The target is a bacterial protein containing a polymerase nucleotidyl transferase domain, and the sequence used here may cover just one domain. Its binding site consists largely of loops, with a few helical and strand residues alongside.

Target sequence: MPVRSLNSSVLNWPDHHQVIDEFKKWAEKYKQVSNIIKIGYFGSYATSSYGVGSDLDVIIILNESDIPFNRRSTRFDLTSISVPADLVIYTEKEWNMMKNSKFHQYIENNAKWIK

The starting design is a helical minibinder of 94 residues: SDKRLRRLLYLAYWAFRRALRFGGSREFLIKLMRIMIKLVKRLKDPEAKERQIRIAQHYQEKFREKFGDYDFGKDEDIDENEDLDDLEDYLENV

A model of the two together, with the target as the first chain:
Amino acid sequence: MPVRSLNSSVLNWPDHHQVIDEFKKWAEKYKQVSNIIKIGYFGSYATSSYGVGSDLDVIIILNESDIPFNRRSTRFDLTSISVPADLVIYTEKEWNMMKNSKFHQYIENNAKWIK
Amino acid sequence: SDKRLRRLLYLAYWAFRRALRFGGSREFLIKLMRIMIKLVKRLKDPEAKERQIRIAQHYQEKFREKFGDYDFGKDEDIDENEDLDDLEDYLENV
Repeated sequence: MPVRSLNSSVLNWPDHHQVIDEFKKWAEKYKQVSNIIKIGYFGSYATSSYGVGSDLDVIIILNESDIPFNRRSTRFDLTSISVPADLVIYTEKEWNMMKNSKFHQYIENNAKWIK
Repeated sequence: SDKRLRRLLYLAYWAFRRALRFGGSREFLIKLMRIMIKLVKRLKDPEAKERQIRIAQHYQEKFREKFGDYDFGKDEDIDENEDLDDLEDYLENV
């Protein structure tokens, strides 16, 4: 079957448990990396509001980084996860500076941390 | 190798998401979709290929919602043996 059949409609979206298990497997290699302080997910998978087409939203907190904020996610590879994954990465300093933002409050209230 | 192909696919996905969010051109998004198709076709592991087909189809649907239909089914202009170093250099600079 040629790959060009990407025009085929496929609505068989992986279930929530599969996605979270894949995320946890993906994250295992990072649990021992000292520069990675926290790893978690947020958004629809963390609030049980997922459906067909839902992306996995991942957040990582690093101790430090020499990479510009808007390029940090390119240093990772989430293709072992069966749904599209969006990754946002902050340093601990940046995260602390955002302490009063709506996004910081949202994450602190809703994210599921595995590290 | 499949590992490198998946790495480049991830960069293409990242670039595609940014282009959709920040108003990238239709032609740029078509180029990224063609790159995704090239990379997926070269994957050897059937389970990895199936996952990446699903993800690429998702982005193809996002393209269609914004720009209307485009026939990505034609592949006579797709160089399946394109140098991965060239693709990586391109994707690192978008």

The binder's first helix lies along target residues R71 to T79 and reaches A85 and D86. Its third helix meets target T79 to P84, along with L6 and W13, while its C-terminal end touches target R71. All structures and binding outcomes here come from computation, with no experimental measurements behind them.

Each round tests substitutions in the parent sequence, meaning the best design so far. Residues belong to the binder unless marked as the target's.

Q: Could Q57A/G73V cost the binder some of its predicted grip?

A: No, the modelled grip tightens, and both substitutions enter the parent sequence. In helix 3, Q57 packs against target L6 and hydrogen-bonds to the backbone of target S8, whereas alanine only grazes that leucine. In a loop, G73 brushes target R4, and valine finds no lasting partner. These thinner contacts do not explain the gain, and neither change can be credited alone.

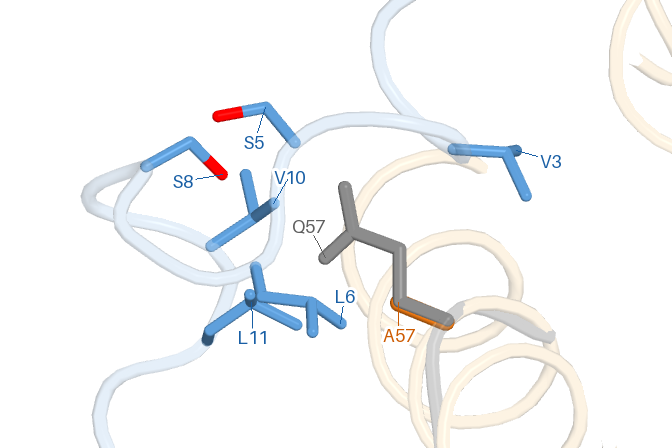
Q57A near target L6 and S8, with the old side chain gray, the new one orange and target residues blue. In every panel, a dashed line is a polar contact in that particular model; the text follows the consensus of the predictions, so the two can differ.

Q: Where does R64K/V73D stand relative to the parent sequence in predicted binding?

A: About level, so the parent stays. Neither arginine nor lysine at position 64 in helix 3 engages the target steadily. D73 gains packing against target P2 and a salt bridge to target R4. Exposed charges are already well solvated by water, which may be why pairing them brings no clear benefit.

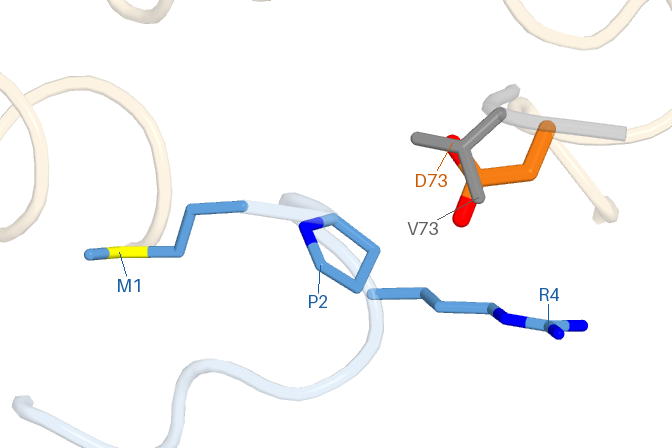
V73D beside target M1, P2 and R4.

Q: With Y13A/Q52N, would the binder be expected to hold on more firmly?

A: No, far less firmly, and the prediction yields no reliable bound arrangement. In the parent, Y13 in helix 1 and Q52 in helix 3 both rest against target T79, and Q52 hydrogen-bonds to its backbone. Alanine removes the ring and asparagine shortens the amide's reach, so either could undermine the hold on this threonine.

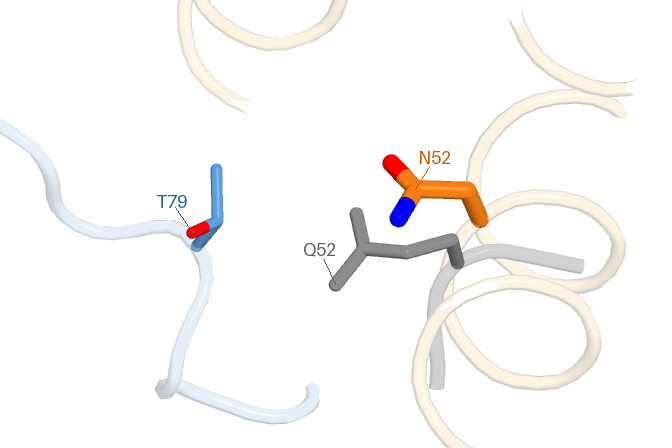
Q52N next to target T79.

Q: If we swap in R6I/Y13E, does the modelled binder hold on any differently?

A: Yes, its predicted hold is much weaker, and it cannot be placed with confidence. Both original helix 1 residues pack against target T79, with R6 also hydrogen-bonding to it. Isoleucine's side chain cannot make that bond, and glutamate replaces a broad ring with a negative charge. The contacts around target T79 again look sensitive.

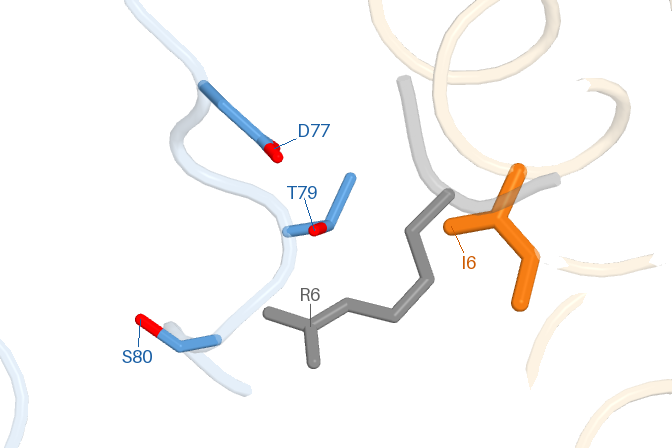
R6I with target D77, T79 and S80.

Q: Does H58Y bring about stronger predicted binding than the parent's?

A: Yes, computed binding strengthens, and Y58 is carried forward. In the parent, this helix 3 histidine touches target W13, G53 and P84 and hydrogen-bonds to target D55. Tyrosine keeps only the packing against target W13 and P84. Aromatic rings sit well against tryptophan and proline, so the larger ring plausibly fits well enough to outweigh the lost bond.

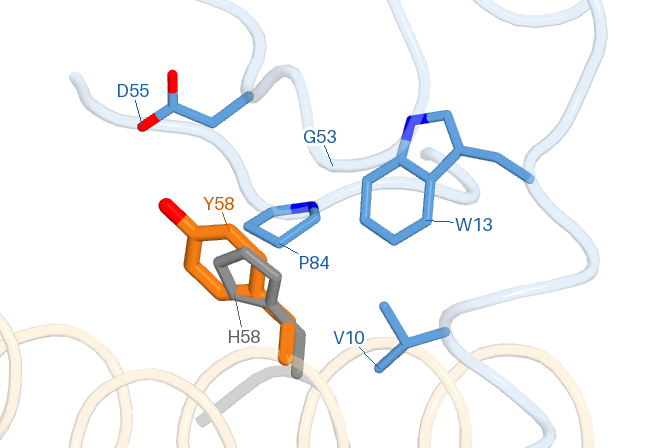
H58Y among target W13, G53, D55 and P84.

Q: Imagine a binder that differs from the parent only by R21K/V94F. How would its predicted affinity compare?

A: It comes out lower. R21 in helix 1 forms a salt bridge with target D86 that the shorter lysine does not maintain, despite its matching charge. At the C-terminus, F94 keeps valine's backbone hydrogen bond to target R71. Elsewhere, Y59 loses its packing against target P84. The missing salt bridge is a likely contributor, though it is not tested alone.

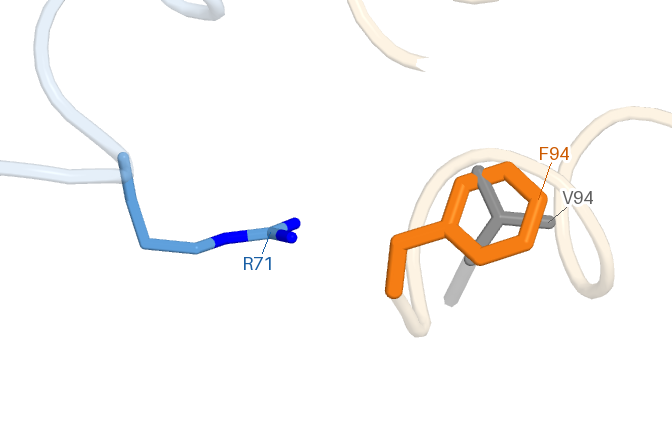
V94F beside target R71.

Q: Could L11I/I37L loosen the binder's modelled grip?

A: Yes, the predicted grip loosens. L11 in helix 1 sits against target T74, which isoleucine scarcely reaches, while position 37 in helix 2 has no steady contact before or after. R7 loses its hydrogen bonds to the backbone of target T74 and F76, and Y10 switches its bond from the backbone of target S73 to that of target A85. Isoleucine branches closer to the main chain, which may alter how helix 1 settles.

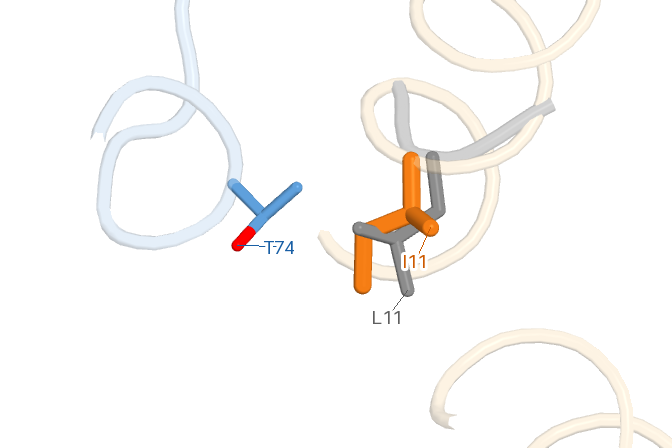
L11I next to target T74.

Q: Where does Y10S/I53A place against the parent in computed binding?

A: Ahead, and both substitutions join the parent sequence. Y10 in helix 1 spreads across target F76 to T79 and bonds to the backbone of target S73, whereas serine touches only target D77. In helix 3, alanine retains just a trace of I53's packing against target L6. R51 gains contact with target I81, and R7 loses its bond to target F76. Less bulk may let the helices seat differently, but the contributions cannot be separated.

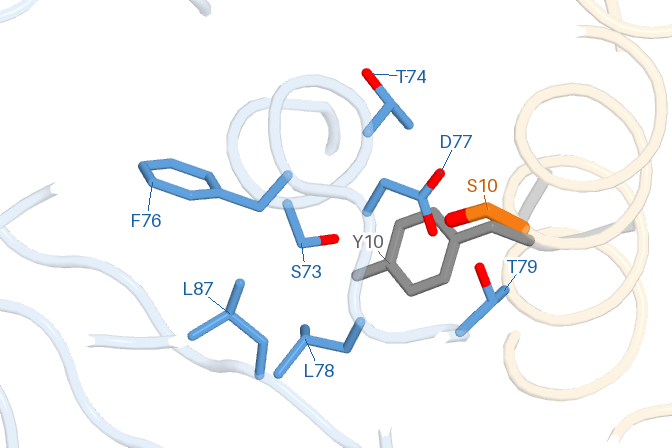
Y10S with target S73 and the stretch from F76 to T79.

Q: Given L11A/Q60N, would the binder be predicted to hold the target more firmly?

A: No, much less firmly in the model. Alanine gives up L11's contact with target T74, and asparagine in helix 3 loses Q60's faint touch on target L6. The binder shifts: W14 trades its packing against target R71 and its bond to target S73 for packing against target S73 and L87. E92 loses its backbone bond to target R71, and R18 comes close to that same positive charge. This suggests that L11 helps position helix 1.

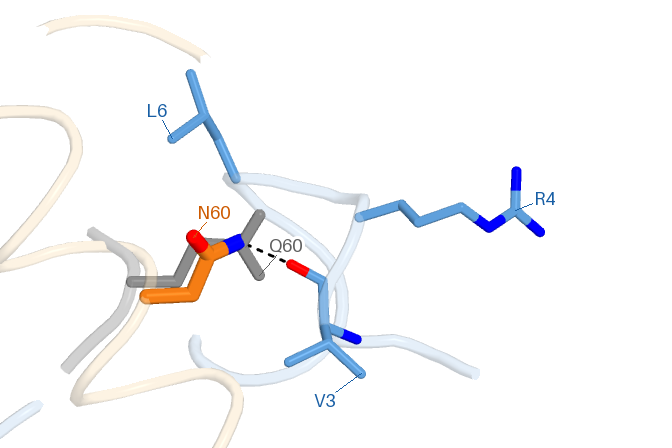
Q60N near target V3, R4 and L6.

Q: Does swapping in W14Y/Y58K change the predicted hold?

A: Yes, the computed hold weakens sharply. W14 in helix 1 packs against target R71 and T74 and bonds to target S73; tyrosine instead touches target S73 and T74 and bonds to the backbone of target N70. K58 contacts target G53 and P84 but leaves target W13. New salt bridges, from K62 to target D55 and E92 to target R71, come with losses at target I81 and S82 and of V94's backbone bond. Charge pairing apparently cannot replace the original fit.

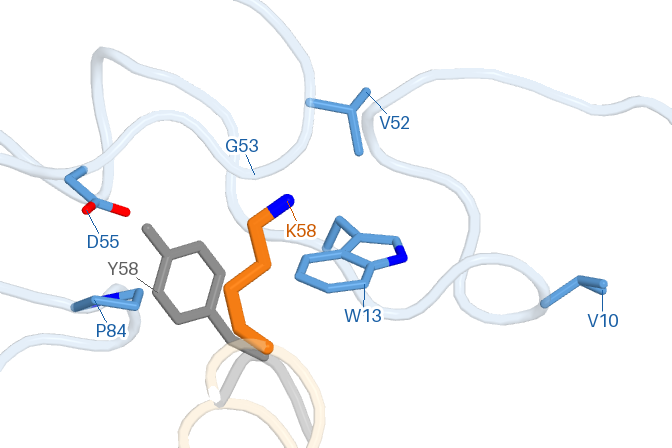
Y58K among target W13, G53, D55 and P84.

Q: Does S10K/Y58N produce stronger binding in the model?

A: No, predicted binding is far weaker, with no dependable placement of the binder. Lysine puts a long chain where serine meets target D77, and asparagine removes the ring lying against target W13 and P84. Crowding, lost aromatic packing or both could be responsible.

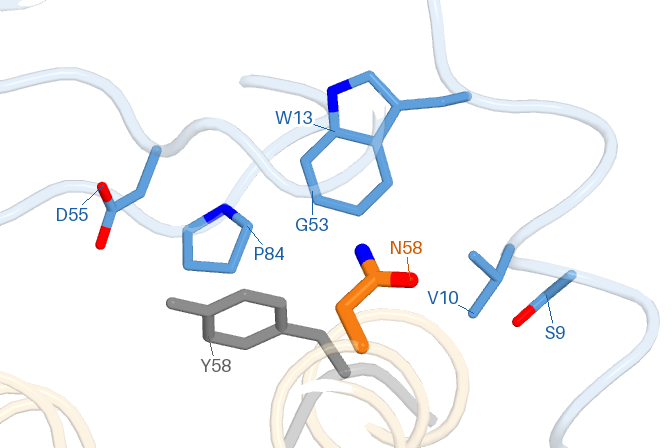
Y58N with target W13, D55 and P84.

Q: Picture the parent with only S10T/Q60K changed. How would its expected affinity compare?

A: It is predicted to be much lower, and the bound geometry is uncertain. Threonine keeps serine's hydroxyl near target D77 but adds a methyl branch, while lysine adds charge where Q60 skims target L6. The parent's modest contacts do not explain so large a drop.

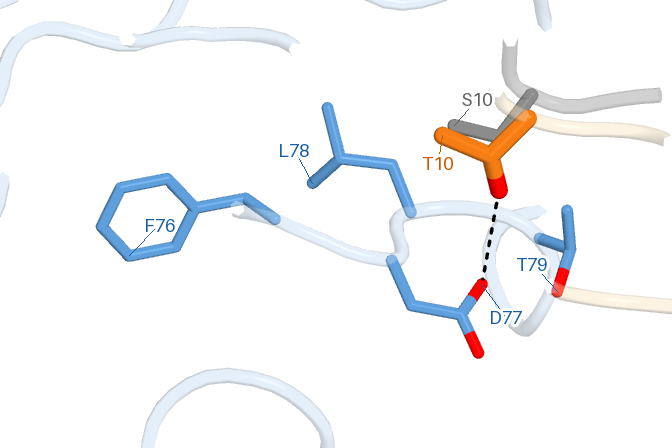
S10T beside target F76, D77, L78 and T79.

Q: Could R54M/Y58L take away some of the computed grip?

A: Yes, a great deal of it, and no convincing complex is predicted. R54 in helix 3 hydrogen-bonds to the backbone of target N12 and S82 while lying against target W13 and P14. Methionine cannot donate those bonds, and leucine lacks Y58's flat ring. Hydrophobicity alone seems insufficient for this patch.

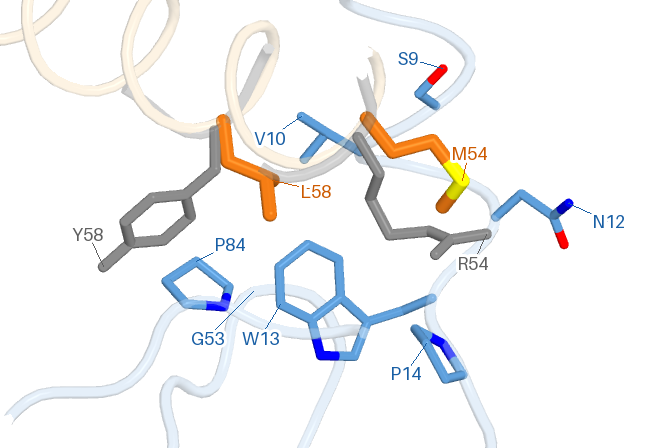
R54M/Y58L laid onto the earlier design's pose, near target N12, W13, P14 and P84.

Q: How does F72Y stand against the parent in predicted binding?

A: Roughly level, so F72 stays. Neither ring makes lasting contact with the target from this loop position, which probably leaves the added hydroxyl little to do.

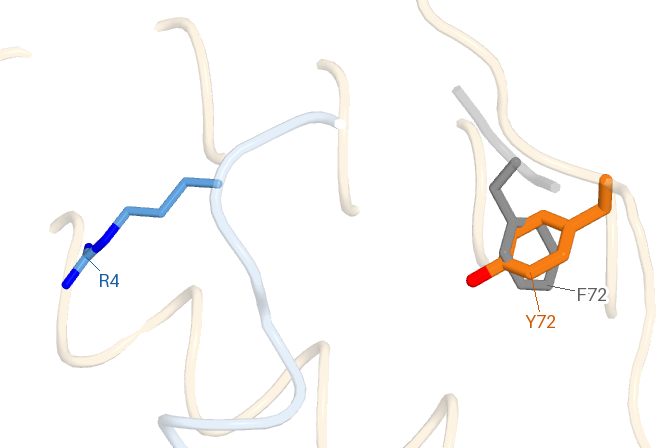
F72Y with target R4.

Q: If the binder carried S10A, would its modelled hold be firmer?

A: No, the predicted hold is far weaker. Alanine packs against target D77 just as serine does, so the contacts do not account for the result. This lone substitution points to a role for serine's hydroxyl, although the threonine variant suggests that a hydroxyl is no guarantee.

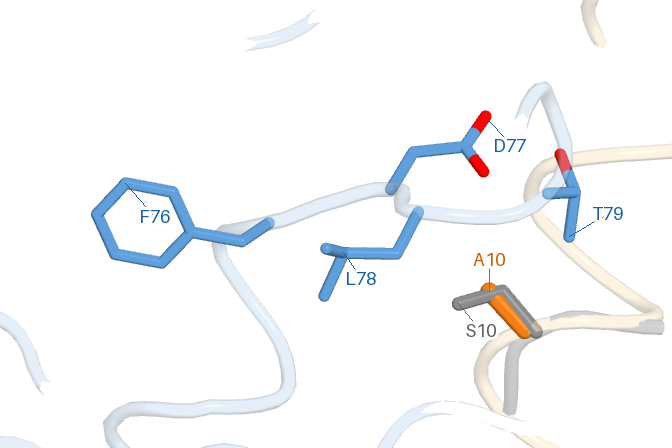
S10A beside target F76, D77, L78 and T79.

Q: If we bring in L11T/D69E, is the binder expected to hold on any differently?

A: Yes, it loses hold in the prediction. Threonine fails to keep L11's contact with target T74, and loop position 69 has no steady partner either way. I37 picks up target V3, but E92 loses its backbone bond to target R71. Every replacement of L11 comes with a second change, yet all erode the packing against target T74, suggesting that leucine's shape matters.

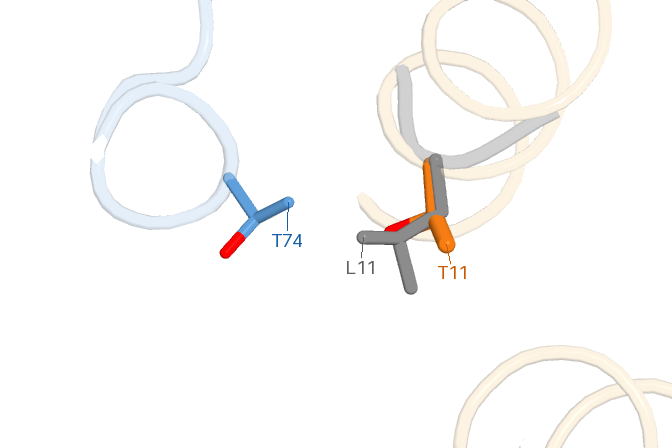
L11T next to target T74.

Q: Does I55G/F72Q lead to stronger computed binding?

A: No, predicted binding falls steeply, and the binder has no trustworthy position on the target. I55 in helix 3 covers target V83 and P84; glycine removes that nonpolar side chain and tends to destabilize helices. F72 has no steady target contact, making I55G the likelier cause, though F72Q could affect the binder's own fold.

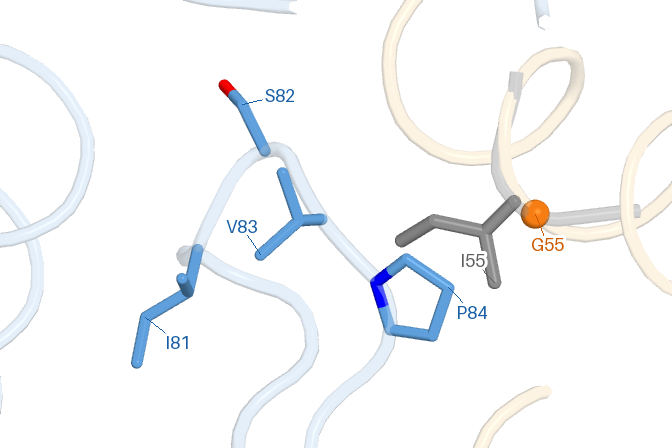
I55G laid onto the earlier design's pose, beside target I81, S82, V83 and P84.

The best design overall carries Y10S/I53A/Q57A/H58Y/G73V. It is predicted to bind far better than the starting design, and its interface is modelled with confidence.

Final sequence: SDKRLRRLLSLAYWAFRRALRFGGSREFLIKLMRIMIKLVKRLKDPEAKERQARIAAYYQEKFREKFGDYDFVKDEDIDENEDLDDLEDYLENV

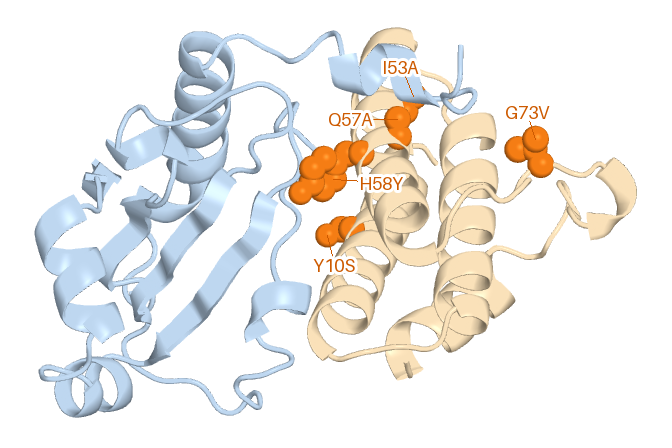
The whole final complex, with the target pale blue, the binder pale orange and side chains that differ from the start as orange spheres.

Along helix 1, the predictions favor serine at position 10 against target D77, leucine at 11 against target T74, and tryptophan at 14 across target R71, S73 and T74. Arginines at 17 and 21 pair with target D86. R6 and Y13 surround target T79, together with R51 and Q52 from helix 3, while the backbone of E92 and V94 holds target R71.

Along helix 3, they favor arginine at 54 to bond with the target's backbone, isoleucine at 55 over target V83 and P84, and tyrosine at 58 against target W13 and P84, with Y59 also on that proline. Alanine suffices at 53 and 57, near target L6. The preferences for S10 over alanine and Y58 over histidine rest on single substitutions; the others are inferred from paired changes or modelled contacts.

The predictions argue against trimming the side chains around target T79, replacing S10 or L11, removing the ring at 58 or the side chain at 55, and giving up the arginines at 21 and 54. They also give little reason to chase extra salt bridges at the expense of close packing and hydrogen bonds to the target's backbone.